Mutating a nanobody against an archaeal muconolactone isomerase domain-containing protein

The target is a muconolactone isomerase domain-containing protein from Archaea: MARFLILWRVDTMKVPESPEEQMTLSTKLMNMVKEDLKRGMLDWGGFVGGHVGYAIAEGTEQEIALALAKYSPYIKFKVNPVLSVSQVDEIMKAMSKA

The starting nanobody, numbered sequentially along its chain, is: QVQLVETGGGLVQAGGSLRLSCVASGGTLSDADMGWFRQAPGKERDFVAGIEWDDGDTYYQDSVKGRFTISRDNAKNTVYLQMNSLKPEDTAVYYCKAVRGVRRSWFHFKPVWGRGTLVTVSS

Predicted starting complex, target first:
């Protein structure tokens, strides 16, 4: 069980060119995000400039990979494991004893 | 409206090199993702290479990785495709594409295509 900062980005070379198809796809993708939030994703946000953003989720690496796979091929992800403040504190305590 | 013009196509022998240029007019490319696509006769247009506007990350179709390099010069409003170790299967019309996001929309994009430049690789 780990916490992840997930950076998402629309793969602009894979999106449909038609405005109508883009709207249909964006609605589908946003509904998937809403379902992920109901099922335990901790946060999702878009950067104000558009089409890039973040999510926060917890799980195993395999659980995260599976949850992200359904967004292929339209969304690319950079997945970063993160430390909590308490984890950093425990590391600092361990280092002072070494 | 942004217009894209590709140059640098031509006839080259297998193993040779070409450098394609895509020059934009009527707007800047500095906030657009840029890509190169190609279309061989009777085939659909295929992705070749892309470069992201914000961090400059590049990505390539597997068949061209290690042989082709995409780059951009925002001061010249130009995107390049350096093509090395060319093969007959690289023969195609090469198109430049610019994609800019619409502000305040997470998923609304306006693509622009160039007119294409022909690359012919003879054996």
């Amino acid at each position: 069980m780990a916490r992840f900062l997930i950076l998402w980005r629309v793969d602009t070379m894979k999106v449909p060119e038609s405005p109508e198809e883009q709207m249909t796809l964006s609605t589908k993708l946003m509904n998937m995000v809403k379902e992920d939030l109901k099922r335990g994703m901790l946060d999702w946000g878009g950067f104000v400039g558009g089409h890039v953003g973040y999510a926060i989720a917890e799980g195993t690496e395999q659980e995260i990979a599976l949850a992200l796979a359904k967004y292929s091929p339209y969304i690319k992800f950079k997945v970063n494991p993160v430390l909590s403040v308490s984890q950093v504190d425990e590391i600092m305590k361990a280092m002072s004893k070494a | 409206q942004v217009q894209l013009v590709e140059t640098g196509g031509g006839l080259v022998q297998a193993g040779g090199s070409l450098r394609l240029s895509c020059v934009a007019s009527g707007g800047t490319l500095s906030d657009a993702d840029m890509g190169w696509f190609r279309q061989a006769p009777g085939k659909e247009r295929d992705f070749v290479a892309g470069i992201e506007w914000d961090d400059g990350d590049t990505y390539y179709q597997d068949s061209v990785k290690g042989r082709f390099t995409i780059s951009r010069d925002n001061a010249k409003n130009t995107v390049y495709l350096q093509m090395n170790s060319l093969k007959p299967e690289d023969t195609a019309v090469y198109y430049c594409k610019a994609v800019r996001g619409v502000r305040r929309s997470w998923f609304h994009f306006k693509p622009v295509w160039g007119r294409g430049t022909l690359v012919t690789v003879s054996s």

Nothing here is measured in a lab; both the structures and the mutations' effects are computed predictions.

What does D33T+F109L do to the starting design? It gives a predicted loss. In CDR1, D33 gives up a salt bridge to target R9 and a hydrogen bond to target T12, and threonine rests against target M13 instead. In CDR3, leucine keeps the backbone hydrogen bond to target Q22 but misses target V10 and V15, which phenylalanine reaches. Either mutation could be responsible, and the starting design remains the incumbent.

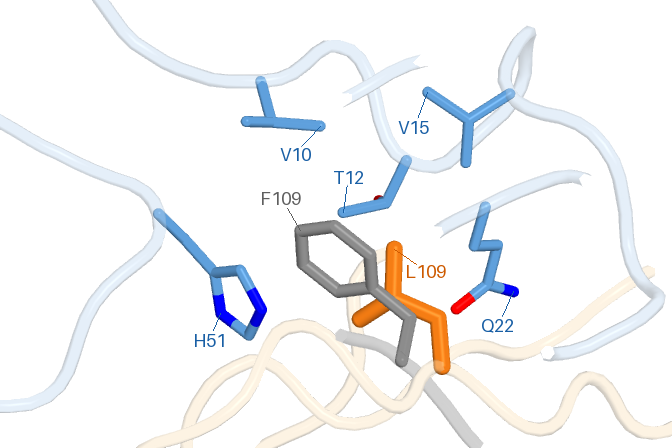
F109L beside target V10, T12, V15, Q22 and H51, with the old side chain gray, the new one orange and target residues blue. These views use one predicted model apiece and draw its polar contacts as dashes; the text counts only contacts that most of the models share.

How do two conservative CDR3 mutations, K97R+F109Y, fare? The modelled interaction gets much weaker. The incumbent's K97 forms a salt bridge with target E17, while its F109 lies against target V10 and V15. A bulkier cation or an added hydroxyl may fit poorly, but the variant cannot be placed reliably enough to tell.

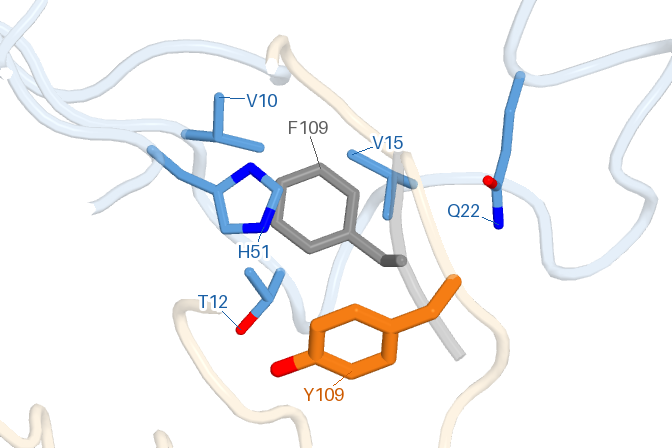
F109Y among target V10, T12, V15, Q22 and H51.

What about two lysines in CDR3, F109K+P111K? They are predicted to diminish binding sharply. P111 rests on target E17, so a positive charge there looks reasonable, but lysine at 109 would bring a charge close to the target's valines. That cost is an inference, since no dependable structure emerges.

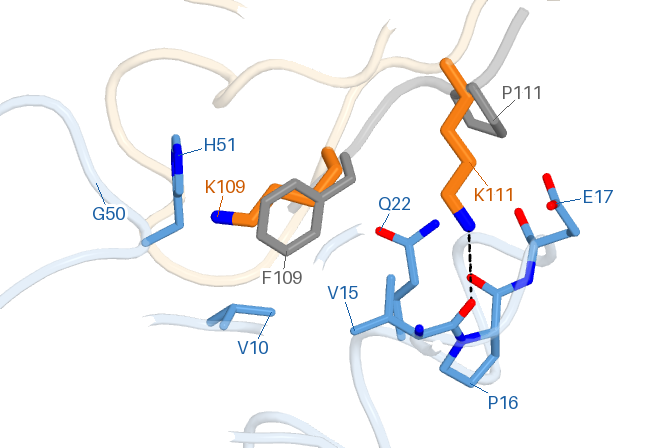
F109K+P111K near target V10, V15, E17, Q22 and H51.

Does W106I+P111N, also in CDR3, make a difference? The pair is predicted to be neutral and is not kept. Tryptophan touches target W8, S26, L29 and M30, whereas isoleucine reaches only W8. Asparagine takes over proline's contact with target E17. The tryptophan's broad coverage apparently matters less than its size suggests.

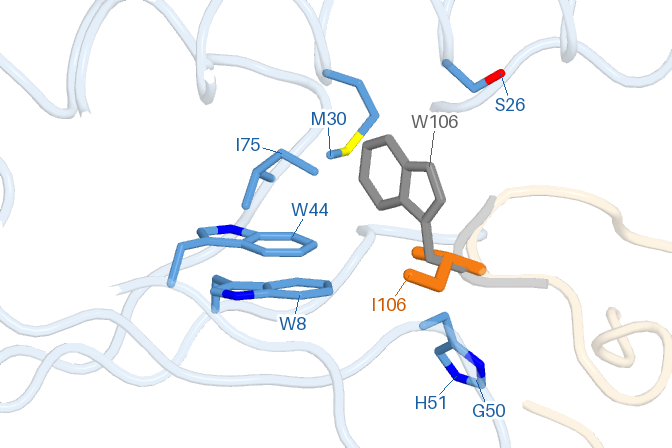
W106I with target W8, S26, M30 and their neighbours.

What happens with V99Q+F109L? The result is a large predicted loss, with no trustworthy binding geometry. In the incumbent, CDR3's V99 sits against target T12 and M13. F109L fares less badly alongside D33T, which hints that the longer, polar glutamine is a poor fit here.

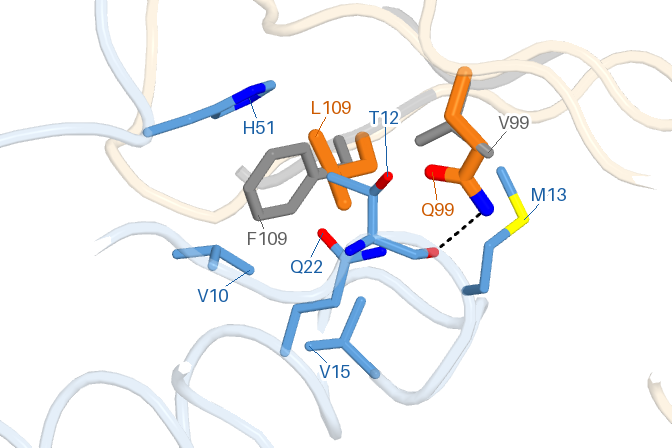
V99Q+F109L beside target V10, T12, M13, V15, Q22 and H51.

And a pair of leucines, G35L+V99L? This is predicted to be strongly deleterious. G35 in CDR1 only grazes target M13, which the binder's V99 also contacts. Enlarging both residues may crowd that methionine, although the variant's own contacts are too uncertain to read.

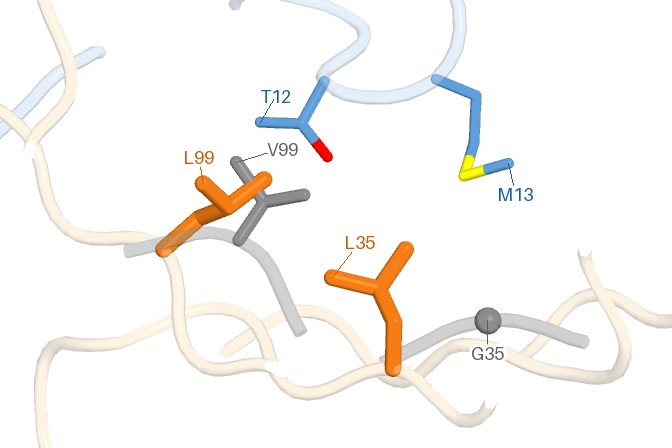
G35L+V99L around target T12 and M13.

How does E52Y+S105N compare? It is predicted to be harmless, and the incumbent stays. In CDR2, E52 loses its salt bridges to target R9 and K76, but tyrosine lies against both and hydrogen-bonds to target D11. The binder's Y59 also settles against K76, so new contacts may offset the lost charge pairs. In CDR3, S105N gives up only a faint touch on target G50 and H51.

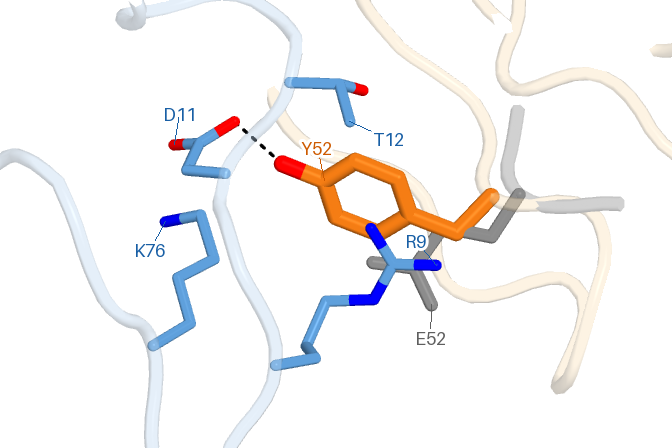
E52Y with target R9, D11, T12 and K76.

What follows from G35S+D55R? The modelled interaction gets weaker, and the variant's placement is uncertain. D55 in CDR2 pairs with target K78, so arginine would turn an attraction into a likely repulsion. Serine also adds bulk near target M13, and the two effects cannot be separated.

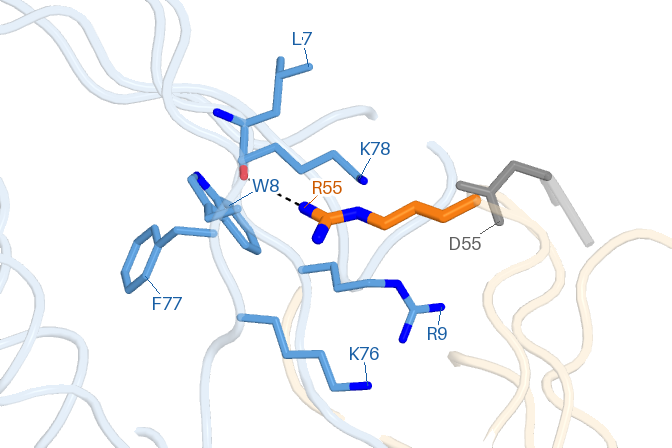
D55R near target R9, K76, F77 and K78.

Where does S105T+F109P land? It is predicted to be neutral and is set aside. Threonine remains peripheral, while proline holds none of phenylalanine's target contacts steadily. Elsewhere, binder F47 meets target K14, and binder Y59 meets target D11 and K76, perhaps compensating. The ring at 109 is thus dispensable in this variant, and the contacts do not fully explain why the earlier replacements fare worse.

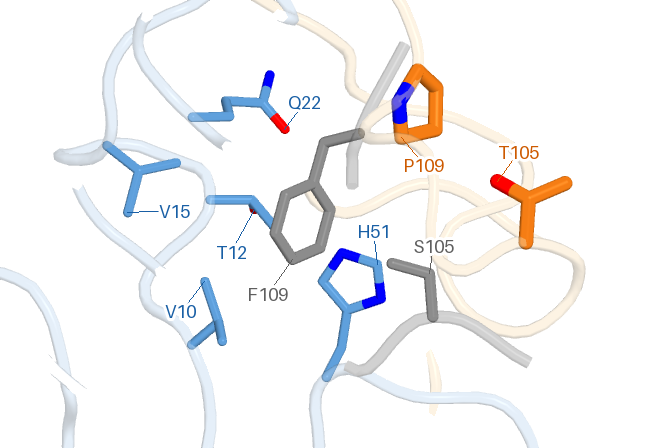
S105T+F109P with target V10, T12, V15, Q22 and H51.

What does CDR3 make of S105K+F107M? Predicted binding hardly changes, so neither mutation is carried forward. F107 spreads over target V10, V15, Q22, L25, S26 and L29; methionine retains just V10 and S26, and the lysine finds no lasting partner. A flexible hydrophobic side chain seems adequate on this largely nonpolar patch.

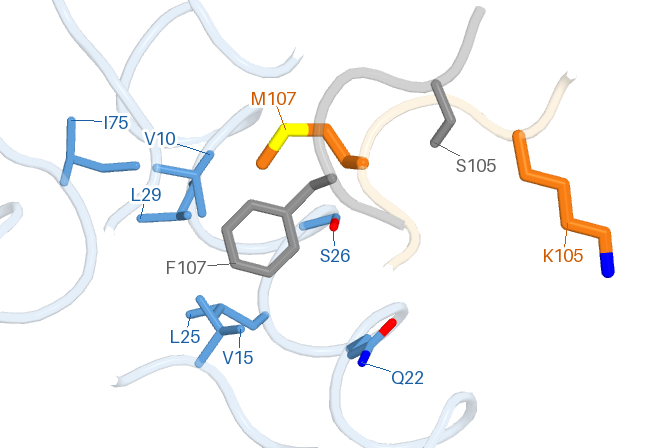
S105K+F107M near target V10, V15, Q22, L25, S26 and L29.

What if D33T returns, as D33T+V99S? This pairing is predicted to be harmless, leaving the incumbent in place. Position 33 again loses its salt bridge to target R9, but binder D55 now forms one. Serine keeps contact with target T12, while binder T33 and K97 cover target M13. Neighbours appear able to fill in, and position 99 may accept shrinking more readily than growth.

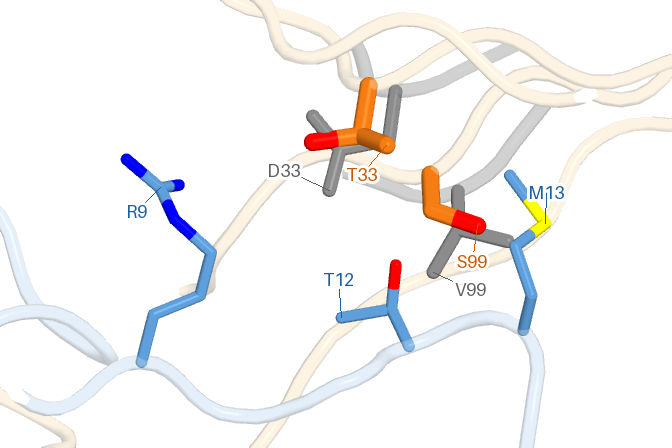
D33T+V99S beside target R9, T12 and M13.

How does replacing two aspartates with D33Y+D54G turn out? It is predicted to be very harmful. Both the incumbent's D33 and its CDR2 residue D54 form salt bridges with target R9. No reliable complex is available, but removing both charges and adding a bulky ring plausibly disrupts the acidic cluster around that arginine.

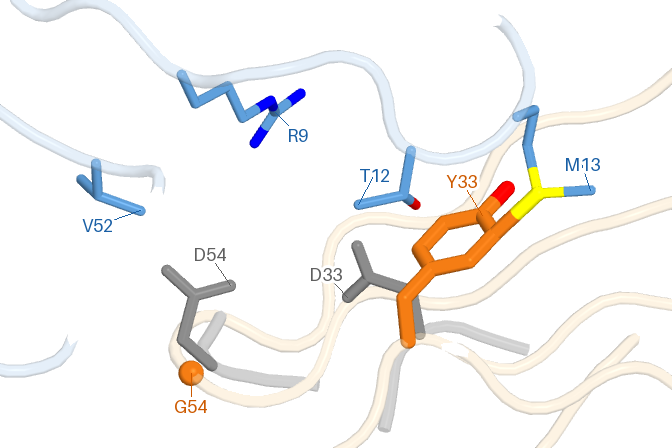
D33Y+D54G with target R9, T12, M13 and V52.

What is the effect of K97Q+P111D? A large predicted loss follows. Both original residues contact target E17. Glutamine removes its positive partner, and aspartate would put a negative charge beside it. Repulsion is a reasonable reading, though the variant has no convincing bound arrangement to confirm it.

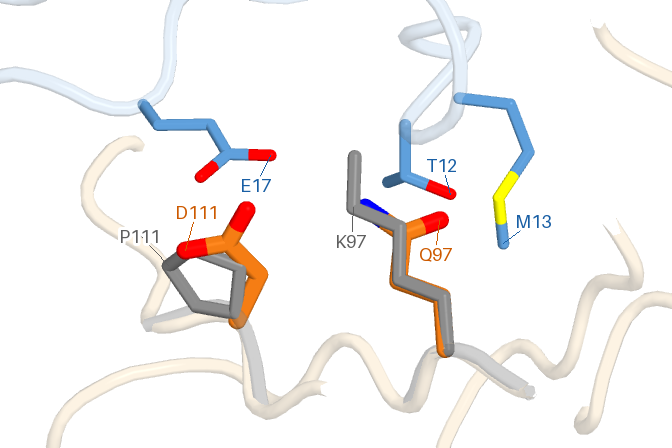
K97Q+P111D laid onto the earlier design's pose, near target T12, M13 and E17.

Does Y59L+H108Y shift the balance? Yes, it is predicted to diminish binding. In CDR2, Y59 only brushes target D11, M13 and K76, and leucine is similarly marginal. In CDR3, tyrosine lies against target Q22 and M23, where histidine merely skims Q22. Binder F109 loses target V15, but the contacts offer no clear explanation.

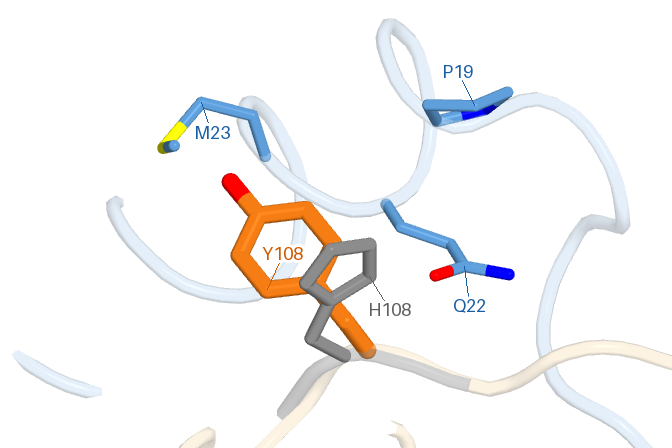
H108Y beside target P19, Q22 and M23.

What comes of W106Y+H108R? The pair is predicted to boost binding and becomes the incumbent. Tyrosine leaves the tryptophan's patch for target G46 and G50, and hydrogen-bonds to the backbone of target F47. Binder F107 takes over target W8 and M30 while releasing V15, L25 and L29, and the new arginine rests on target P19. The rearranged loop may fit better, with a polar group meeting exposed backbone, but neither mutation can be credited alone.

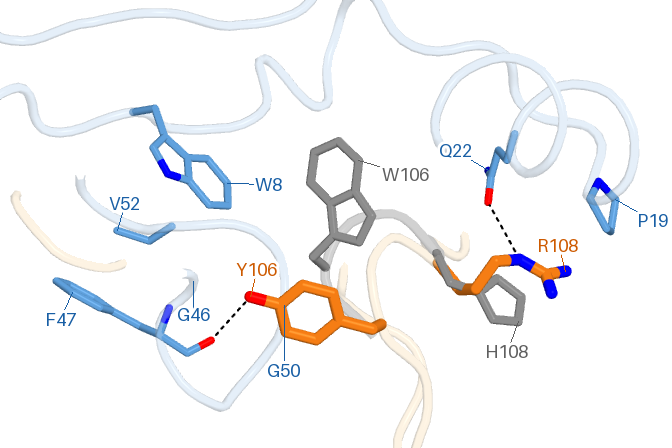
W106Y+H108R with target W8, P19, G46, F47 and G50.

What does L29I+G101R do on this new background? The modelled interaction gets stronger, and both mutations join the incumbent. Where CDR3's glycine has no stable contact, arginine reaches target G49 and H51 and hydrogen-bonds to the G49 backbone. Binder D54 also replaces binder W53 as a hydrogen-bond partner of H51. Position 29 in CDR1 makes no steady contact either way, so arginine is the likelier contributor, though it is not tested separately.

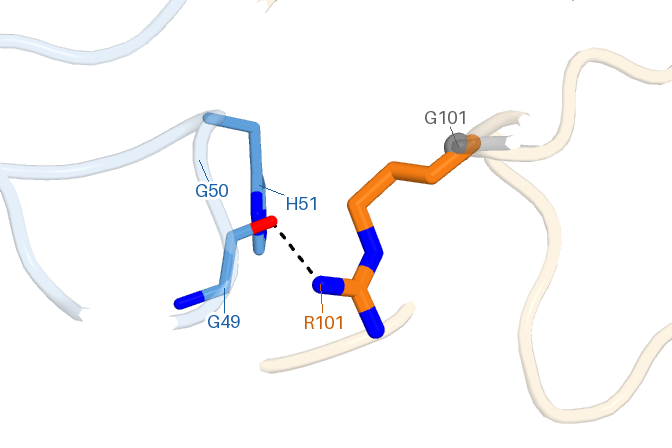
G101R beside target G49, G50 and H51.

How does CDR2 respond to E52P+Y59G? The variant is predicted to be deleterious and is dropped. Proline forfeits the salt bridges to target R9 and K76, and glycine removes a ring that now touches target K76 and hydrogen-bonds to target D11. Binder D33 and D55 lose salt bridges too, suggesting a wider disturbance. Unlike the earlier tyrosine at 52, proline offers little in return.

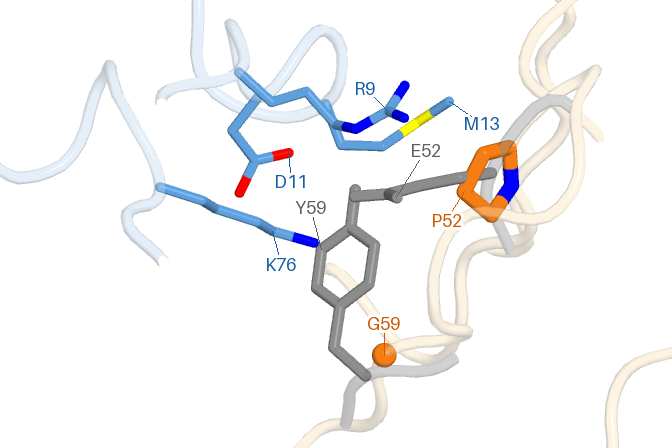
E52P+Y59G with target R9, D11, M13 and K76.

What about G35L+D54A? It brings a large predicted loss, so the incumbent stands. Alanine can make neither D54's salt bridge to target R9 nor its hydrogen bond to target H51, and leucine may again crowd target M13. With the variant's position unresolved, either or both could be at fault.

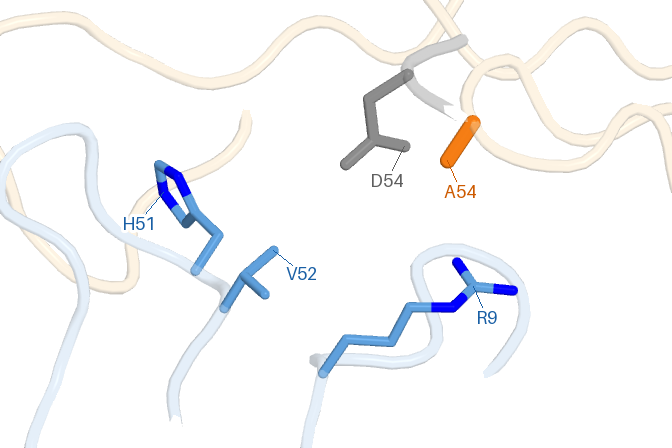
D54A near target R9, H51 and V52.

The best design overall carries L29I+G101R+W106Y+H108R: QVQLVETGGGLVQAGGSLRLSCVASGGTISDADMGWFRQAPGKERDFVAGIEWDDGDTYYQDSVKGRFTISRDNAKNTVYLQMNSLKPEDTAVYYCKAVRRVRRSYFRFKPVWGRGTLVTVSS

It shows a large predicted gain over the start, with moderate confidence in its modelled interface.

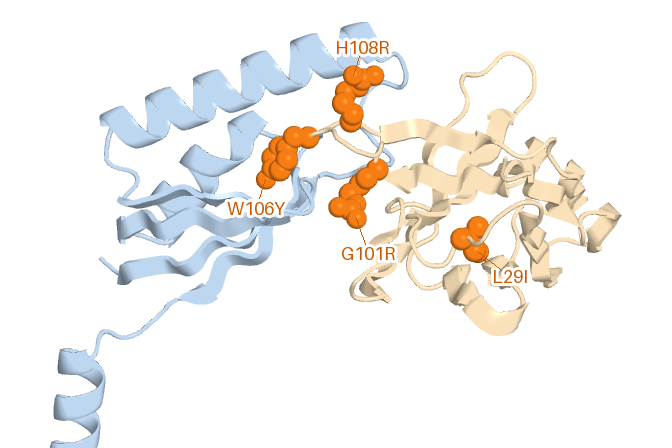
The final complex, with the target pale blue, the binder pale orange and side chains that differ from the start as orange spheres.

Against this target, the predictions favor matched charges. Acidic binder residues at 33, 52, 54, 55 and 57 face target R9, K76 and K78, while binder K97 pairs with target E17, supported by binder P111 and W113. Target M13 lies against the binder's framework aromatics F37 and F47, with glycine at binder position 35 and a small residue at 99 nearby. Binder Y59 adds a hydrogen bond to target D11.

In CDR3, the predictions favor a hydrophobic residue at 107 and side chains that hydrogen-bond to the target's loop backbone at F47 and G49, as binder Y106 and R101 do. Each arrives with a companion mutation, including the arginine at 108 that touches target P19. Phenylalanine is a sensible choice at 109, although proline is tolerated in one pairing.

Because all mutations come in pairs, the warnings are tentative. The predictions argue against adding bulk at binder positions 35 or 99, removing D54, placing like charges opposite target E17 or K78, and giving up salt bridges without new contacts to replace them.